Q: What surface of the target does this nanobody cover?

A: The target is a helix-turn-helix type 11 domain-containing protein from Psychromonas. The nanobody covers an arginine-bearing helix, the loop leading into it, and a neighbouring patch of strands with aromatic side chains.

Q: Here are the sequences, each numbered sequentially rather than by an antibody scheme.

Target: MPISRTKTSFYRRLLLAHFIDNGINTVPKIMDEIDIPRRTAQDSIASLKDLDIVCSFKGALKDGEYIIESWGGISKGWVADNIDSMKSQLGY

Starting nanobody: QVQLVESGGGLAKPGGSLRLSCVATGTILSIYDAGWYRQAPGKDRELVAEITDNGRTIYADSVKGRFTISRDDAKNAVYLQMSDLKSEDTAVYYCNIFRDVPEGGYLYTEDYWGQGTRVTVSS

In silico complex, binder last:
């Protein structure tokens, strides 16, 4: 069953937050992991705040990395337990 | 001020080819990533192709094997070679350049868009 656009956007943001929290925490690393456009990765990270996930960037632009400061009301445990399902449904 | 000027659109027959050009003025293209987007009447704007500042490319599934994005930083230009054109390729094509800019512990996207160049593939 094809995944809706709403669910696709939601799952992608959770997947990227999970990556960042687990050391895949720069746009190039994310792109290497799931081969998505750079703009898509940047936009998805910028929109994490819409889920109340607090994500900051530390260091210089070319050598810095993202950090998840807070998951808000999202259970990071549930995300971790369901990560393979999310990747499969996104087609990654 | 930064401006992007697209050219190369027009009328094509199915199976034909077009080459779109996008020339940036007022900045140095080499510090930006670039992309081509398109919008057909009544549809959302969609990514066609993206090329990063170091040359990595990604294509929409609908154009893979038919379109090629490239850049020439010495000429401050981004190109889209379109081959095997189909009626569903009819759209206005937009050039985009973008990069991250740091602001207060976050990154925001600085981006610029062209005005678009129309491609019509007559069925």
């Amino acid at each position: 069953m094809p995944i809706s656009r709403t669910k696709t956007s939601f799952y992608r943001r959770l997947l990227l937050a999970h990556f960042i929290d687990n050391g895949i925490n720069t746009v190039p690393k994310i792109m290497d992991e799931i081969d998505i456009p750079r703009r898509t990765a940047q936009d998805s990270i910028a929109s994490l705040k819409d889920l109340d996930i607090v994500c900051s960037f530390k260091g210089a632009l070319k050598d810095g990395e993202y950090i998840i400061e807070s998951w808000g009301g999202i259970s990071k445990g549930w995300v971790a337990d369901n990560i393979d399902s999310m990747k499969s449904q996104l087609g990654y | 001020q930064v401006q992007l000027v697209e050219s190369g659109g027009g009328l094509a027959k199915p199976g034909g080819s077009l080459r779109l050009s996008c020339v940036a003025t007022g900045t140095i293209l080499s510090i930006y990533d670039a992309g081509w987007y398109r919008q057909a009447p009544g549809k959302d704007r969609e990514l066609v192709a993206e090329i990063t500042d170091n040359g990595r490319t990604i294509y929409a599934d609908s154009v893979k094997g038919r379109f090629t994005i490239s850049r020439d930083d010495a000429k401050n230009a981004v190109y889209l070679q379109m081959s095997d054109l189909k009626s569903e390729d009819t759209a206005v094509y937009y050039c985009n350049i973008f990069r991250d800019v740091p602001e207060g512990g976050y990154l925001y996207t600085e981006d610029y868009w062209g005005q678009g160049t129309r491609v019509t593939v007559s069925s």

How should I read the comparisons?

A: Each mutant is compared with the reference, the best design so far. All structures and outcomes here are computed predictions, plausible but untested by measurement.

Q: What does Asp111→Glu do in the binder's CDR3?

A: Predicted affinity decreases. Asp111 lies against target Arg39 and forms a salt bridge with it, whereas the glutamate mutant cannot be placed reliably on the target. The charge is unchanged, so the extra length may be what suits this site poorly.

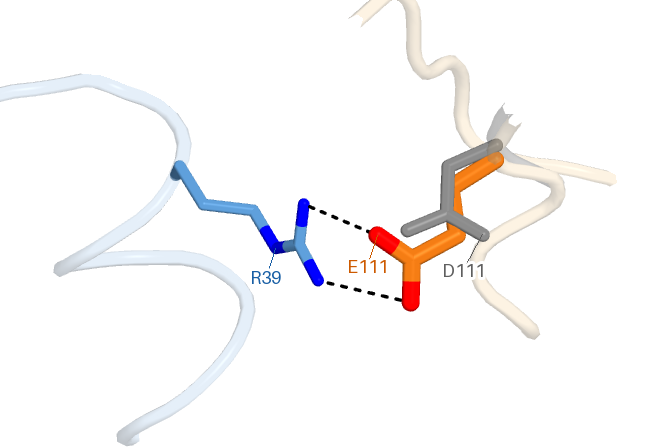
Asp111→Glu beside target Arg39, with the old side chain gray, the new one orange and the target's residues blue. These views use one predicted model apiece and draw its polar contacts as dashes; only those that persist from model to model count as bonds in the text.

Q: And Ile58→Tyr, in CDR2?

A: Predicted affinity increases greatly, and this mutant becomes the reference. Isoleucine rests on the target loop at Asp35, Ile36 and Pro37, and tyrosine rests on Ile36 and Pro37. No new partner explains the gain, but aromatic rings often stack well on proline, so a better fit is plausible.

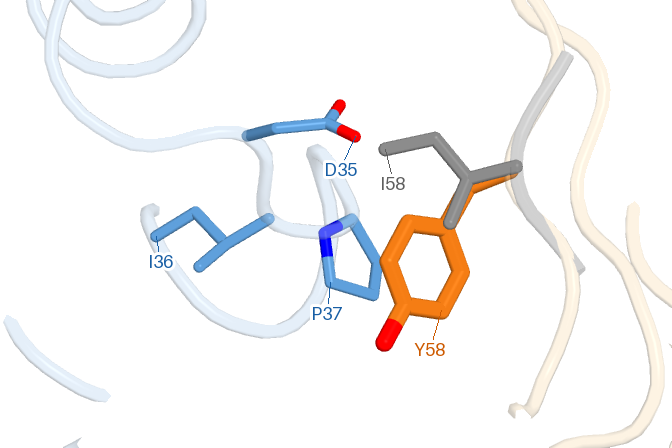
Ile58→Tyr with target Asp35, Ile36 and Pro37.

Q: With Tyr58 carried forward, how does Thr52→Gln in CDR2 fare?

A: It decreases predicted affinity. Threonine sits against target Arg38, and glutamine keeps that contact while also reaching target Met31. The added contact does not pay off, perhaps because a long, flexible side chain costs more to hold in place than compact threonine.

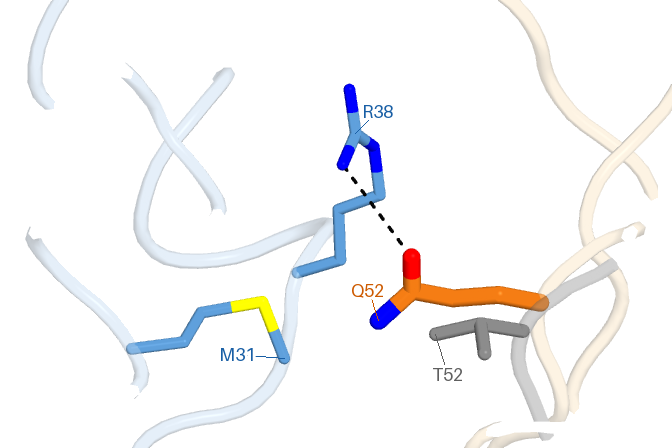
Thr52→Gln with target Met31 and Arg38.

Q: What about Asp111→Ser in CDR3?

A: Predicted affinity decreases. The salt bridge to target Arg39 gives way to a glancing contact, and binder Tyr106 comes off target Cys55. A short, neutral hydroxyl probably cannot replace a carboxylate as the partner of a positively charged arginine.

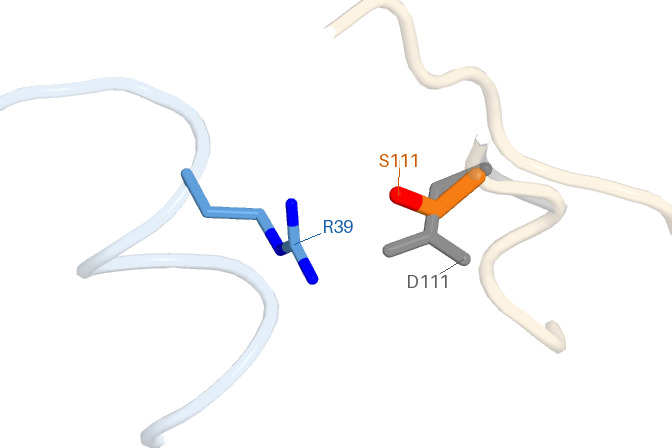
Asp111→Ser next to target Arg39.

Q: Elsewhere in CDR3, what follows from Leu107→Ile?

A: A large decrease in predicted affinity. Leucine nestles among target Phe57, Leu61 and Tyr66, while isoleucine keeps only Phe57. Binder Phe98 also leaves target Gln42, and binder Tyr106 leaves target Cys55 and Ser56. New salt bridges from binder Asp33 and Asp53 to target Lys62 do not compensate. Both side chains are hydrophobic and equal in size, which points to shape as the difference.

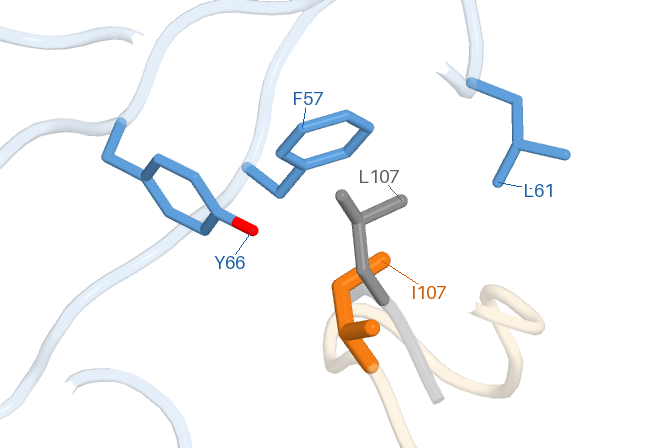
Leu107→Ile with target Phe57, Leu61 and Tyr66.

Q: And an aromatic ring there, Leu107→Phe?

A: Predicted affinity decreases. The ring retains target Phe57 and Tyr66 but trades Leu61 for Ile45 and Ala46. The salt bridges to target Lys62 appear again, binder Pro102 meets target Phe57, and binder Tyr106 loses its strand contacts. The loop seems to rearrange around the bulkier side chain.

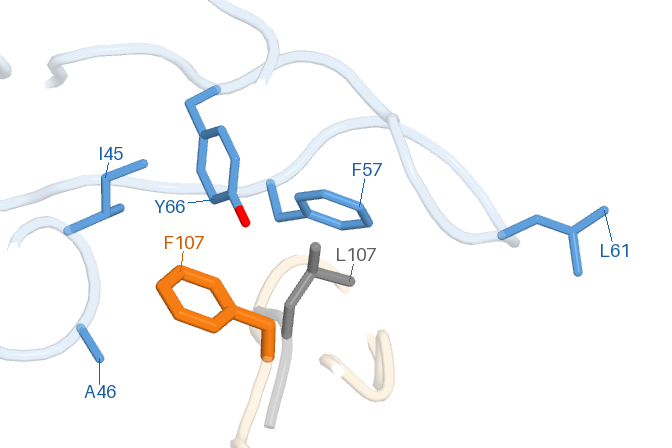
Leu107→Phe among target Ile45, Ala46, Phe57, Leu61 and Tyr66.

Q: How does Thr109→Tyr, also in CDR3, compare?

A: Predicted affinity decreases sharply. Threonine only grazes target Arg39 and Gln42, while tyrosine presses on Gln42 and hydrogen-bonds to its backbone. However, the backbone hydrogen bond between binder Gly105 and target Phe57 disappears, along with the strand contacts of binder Tyr106. Making room for the ring may pull CDR3 away from the strand.

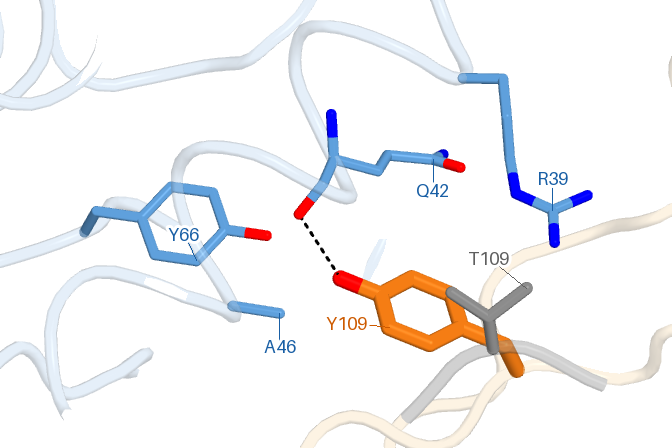
Thr109→Tyr with target Arg39, Gln42, Ala46 and Tyr66.

Q: What happens with Leu107→Val?

A: This substitution decreases predicted affinity. Valine touches target Phe57 and Tyr66 but misses Leu61, and binder Tyr106 again parts from target Cys55 and Ser56. Valine may be too short to span the hydrophobic patch as leucine does.

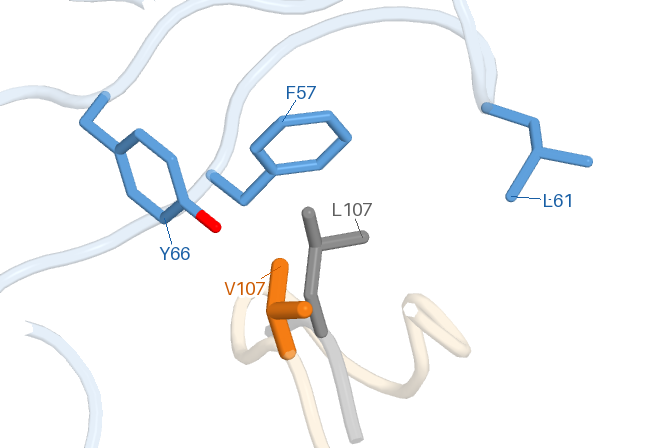
Leu107→Val with target Phe57, Leu61 and Tyr66.

Q: And Thr109→Ser?

A: There is a large decrease in predicted affinity. Serine still brushes target Arg39 but no longer Gln42. Binder Phe98 loses its contact with target Gln42, as does binder Tyr106 with target Ser56. Threonine's own light contacts hardly explain so large an effect. Since tyrosine also fares poorly, a small branched side chain may help set the loop's shape.

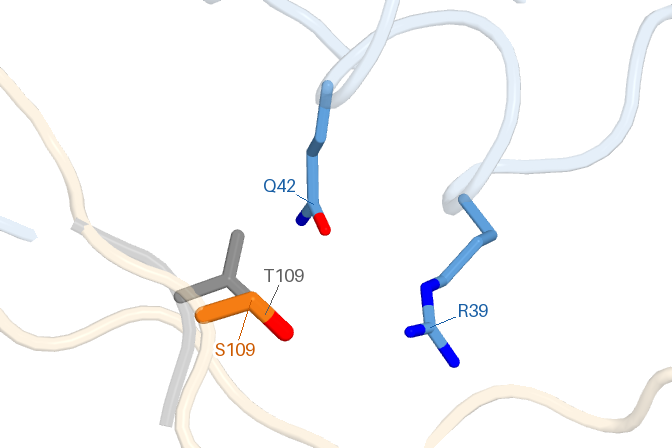
Thr109→Ser near target Arg39 and Gln42.

Q: What does Phe98→Tyr do, earlier in CDR3?

A: Predicted affinity decreases steeply. In the reference, phenylalanine lies across target Arg39 and Gln42. The mutant has no dependable modelled arrangement, so its contacts are unknown. The added hydroxyl might lack room or a hydrogen-bonding partner against the helix.

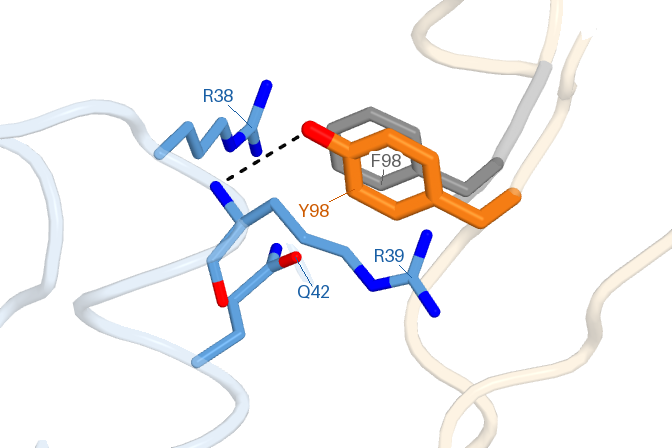
Phe98→Tyr with target Arg38, Arg39 and Gln42.

Q: How about a polar substitution, Leu107→Asn?

A: Predicted affinity decreases. Asparagine contacts target Phe57 and Tyr66 and hydrogen-bonds to the latter, but lets go of Leu61. The surrounding contacts shift as they do with phenylalanine at this position. Every replacement for Leu107 loses target Leu61, suggesting that this hydrophobic contact matters, though it does not explain why isoleucine fares worst.

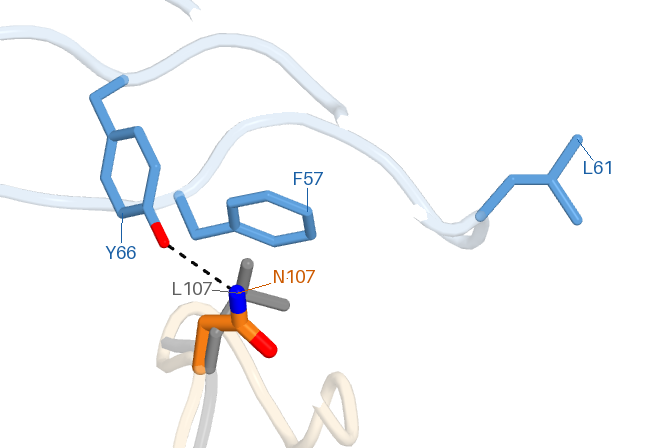
Leu107→Asn with target Phe57, Leu61 and Tyr66.

Q: Next door in CDR3, what is the effect of Tyr106→Thr?

A: Predicted affinity increases, and the reference now carries Ile58→Tyr/Tyr106→Thr. Tyrosine leans on target Cys55 and Ser56, whereas threonine only skims target Cys55, Phe57 and Tyr66. Meanwhile, binder Thr109 gains a hydrogen bond to target Gln42, so the smaller residue may let the loop settle better. This also cautions against blaming earlier decreases on the lost Tyr106 contacts alone.

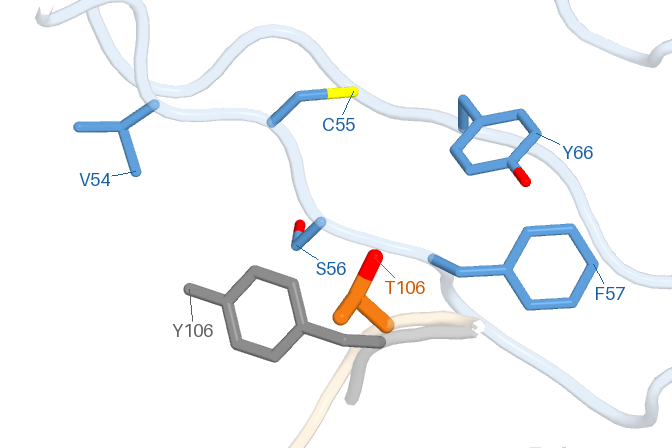
Tyr106→Thr with target Val54, Cys55, Ser56, Phe57 and Tyr66.

Q: Against that reference, how does Asp100→Glu in CDR3 do?

A: Predicted affinity is essentially unchanged, and the reference keeps aspartate. Both side chains touch target Gln42, but glutamate moves the hydrogen bond from there to target Tyr66. Binder Asp53 also gains a salt bridge to target Arg38. The gains and losses appear to balance.

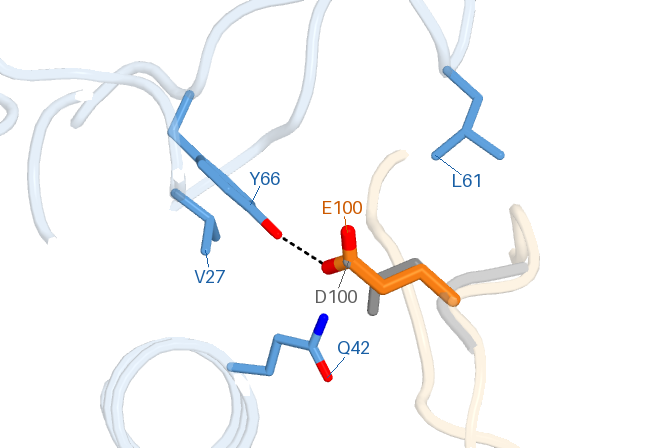
Asp100→Glu with target Val27, Gln42, Leu61 and Tyr66.

Q: And Asn96→Lys, at the base of CDR3?

A: It greatly decreases predicted affinity. Asparagine hydrogen-bonds to target Arg39, while with lysine the binder's position on the target becomes uncertain. A longer, positively charged side chain would probably forfeit that bond and repel the arginine.

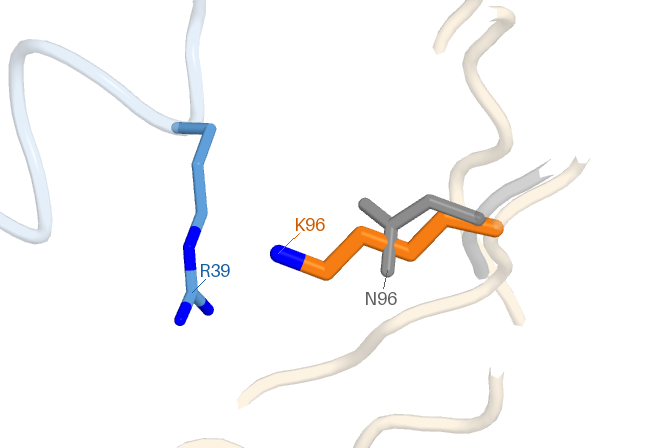
Asn96→Lys beside target Arg39.

Q: What comes of Phe98→Leu?

A: Predicted affinity decreases by a wide margin. Phenylalanine covers target Arg38, Arg39 and Gln42 in this reference, and no trustworthy complex emerges with leucine. Taken with the tyrosine mutant, this suggests that the site needs a flat, nonpolar ring, with neither hydrophobicity nor aromaticity enough alone.

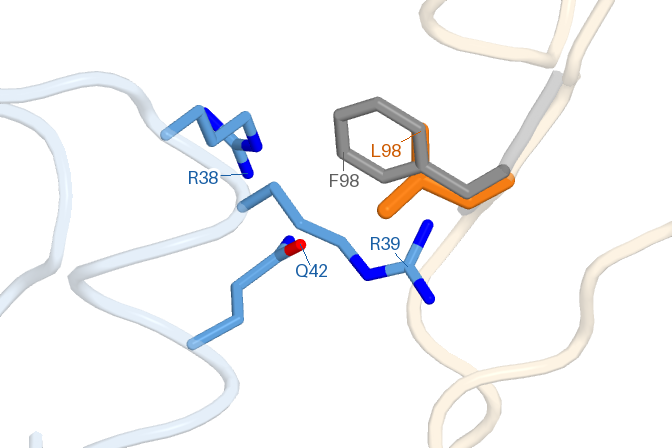
Phe98→Leu with target Arg38, Arg39 and Gln42.

Q: What about Asp111→Pro?

A: Predicted affinity decreases. Proline cannot form the salt bridge to target Arg39 and scarcely reaches it. Binder Phe98 loses target Gln42, and binder Leu107 loses target Tyr66. New salt bridges, from binder Lys64 to target Asp35 and from binder Asp100 to target Arg38, do not make up the difference. The missing charge is a likely cause, and proline's rigid backbone may add to it.

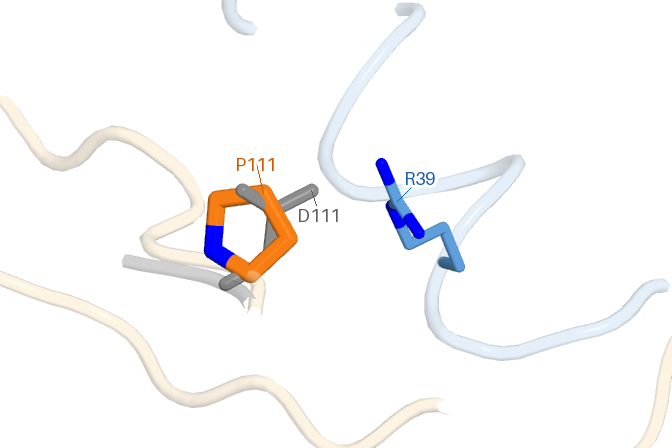
Asp111→Pro next to target Arg39.

Q: Which design comes out best overall?

A: The one carrying Ile58→Tyr/Tyr106→Thr. Its predicted affinity increases greatly over the start, and its interface is modelled with confidence.

Its sequence is: QVQLVESGGGLAKPGGSLRLSCVATGTILSIYDAGWYRQAPGKDRELVAEITDNGRTYYADSVKGRFTISRDDAKNAVYLQMSDLKSEDTAVYYCNIFRDVPEGGTLYTEDYWGQGTRVTVSS

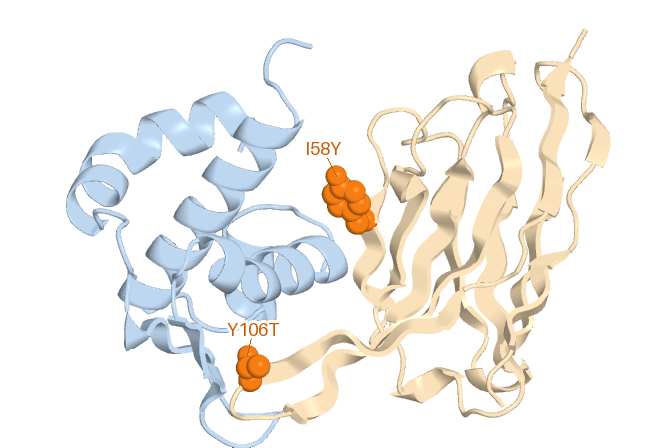
The whole final complex, with the target pale blue, the binder pale orange and the side chains from Ile58→Tyr/Tyr106→Thr as orange spheres.

Q: So what does this target want from a binder?

A: The predictions favor acidic and neutral polar partners around the target's helix arginines. Binder Asp33 pairs with target Arg38 while compact Thr52 rests against it, and binder Glu50 hydrogen-bonds to the backbone of target Arg38 and Arg39. Binder Asn96 and Asp111 hold target Arg39, with the plain ring of Phe98 alongside. The roles of Asp33 and Glu50 rest on contacts alone, since neither is varied.

On either side of that core, the predictions favor tyrosine at binder position 58, over the target's Pro37 loop, and leucine at 107, against target Phe57, Leu61 and Tyr66, with the backbone bond from binder Gly105 intact. Threonine is preferred at binder positions 106 and 109, while 100 accepts either acidic residue.

They argue against lysine facing target Arg39, against lengthening or neutralizing binder Asp111, and against even conservative substitutions at binder Phe98, Leu107 and Thr109. An added contact is no guarantee of higher predicted affinity, especially when existing contacts are lost along the way.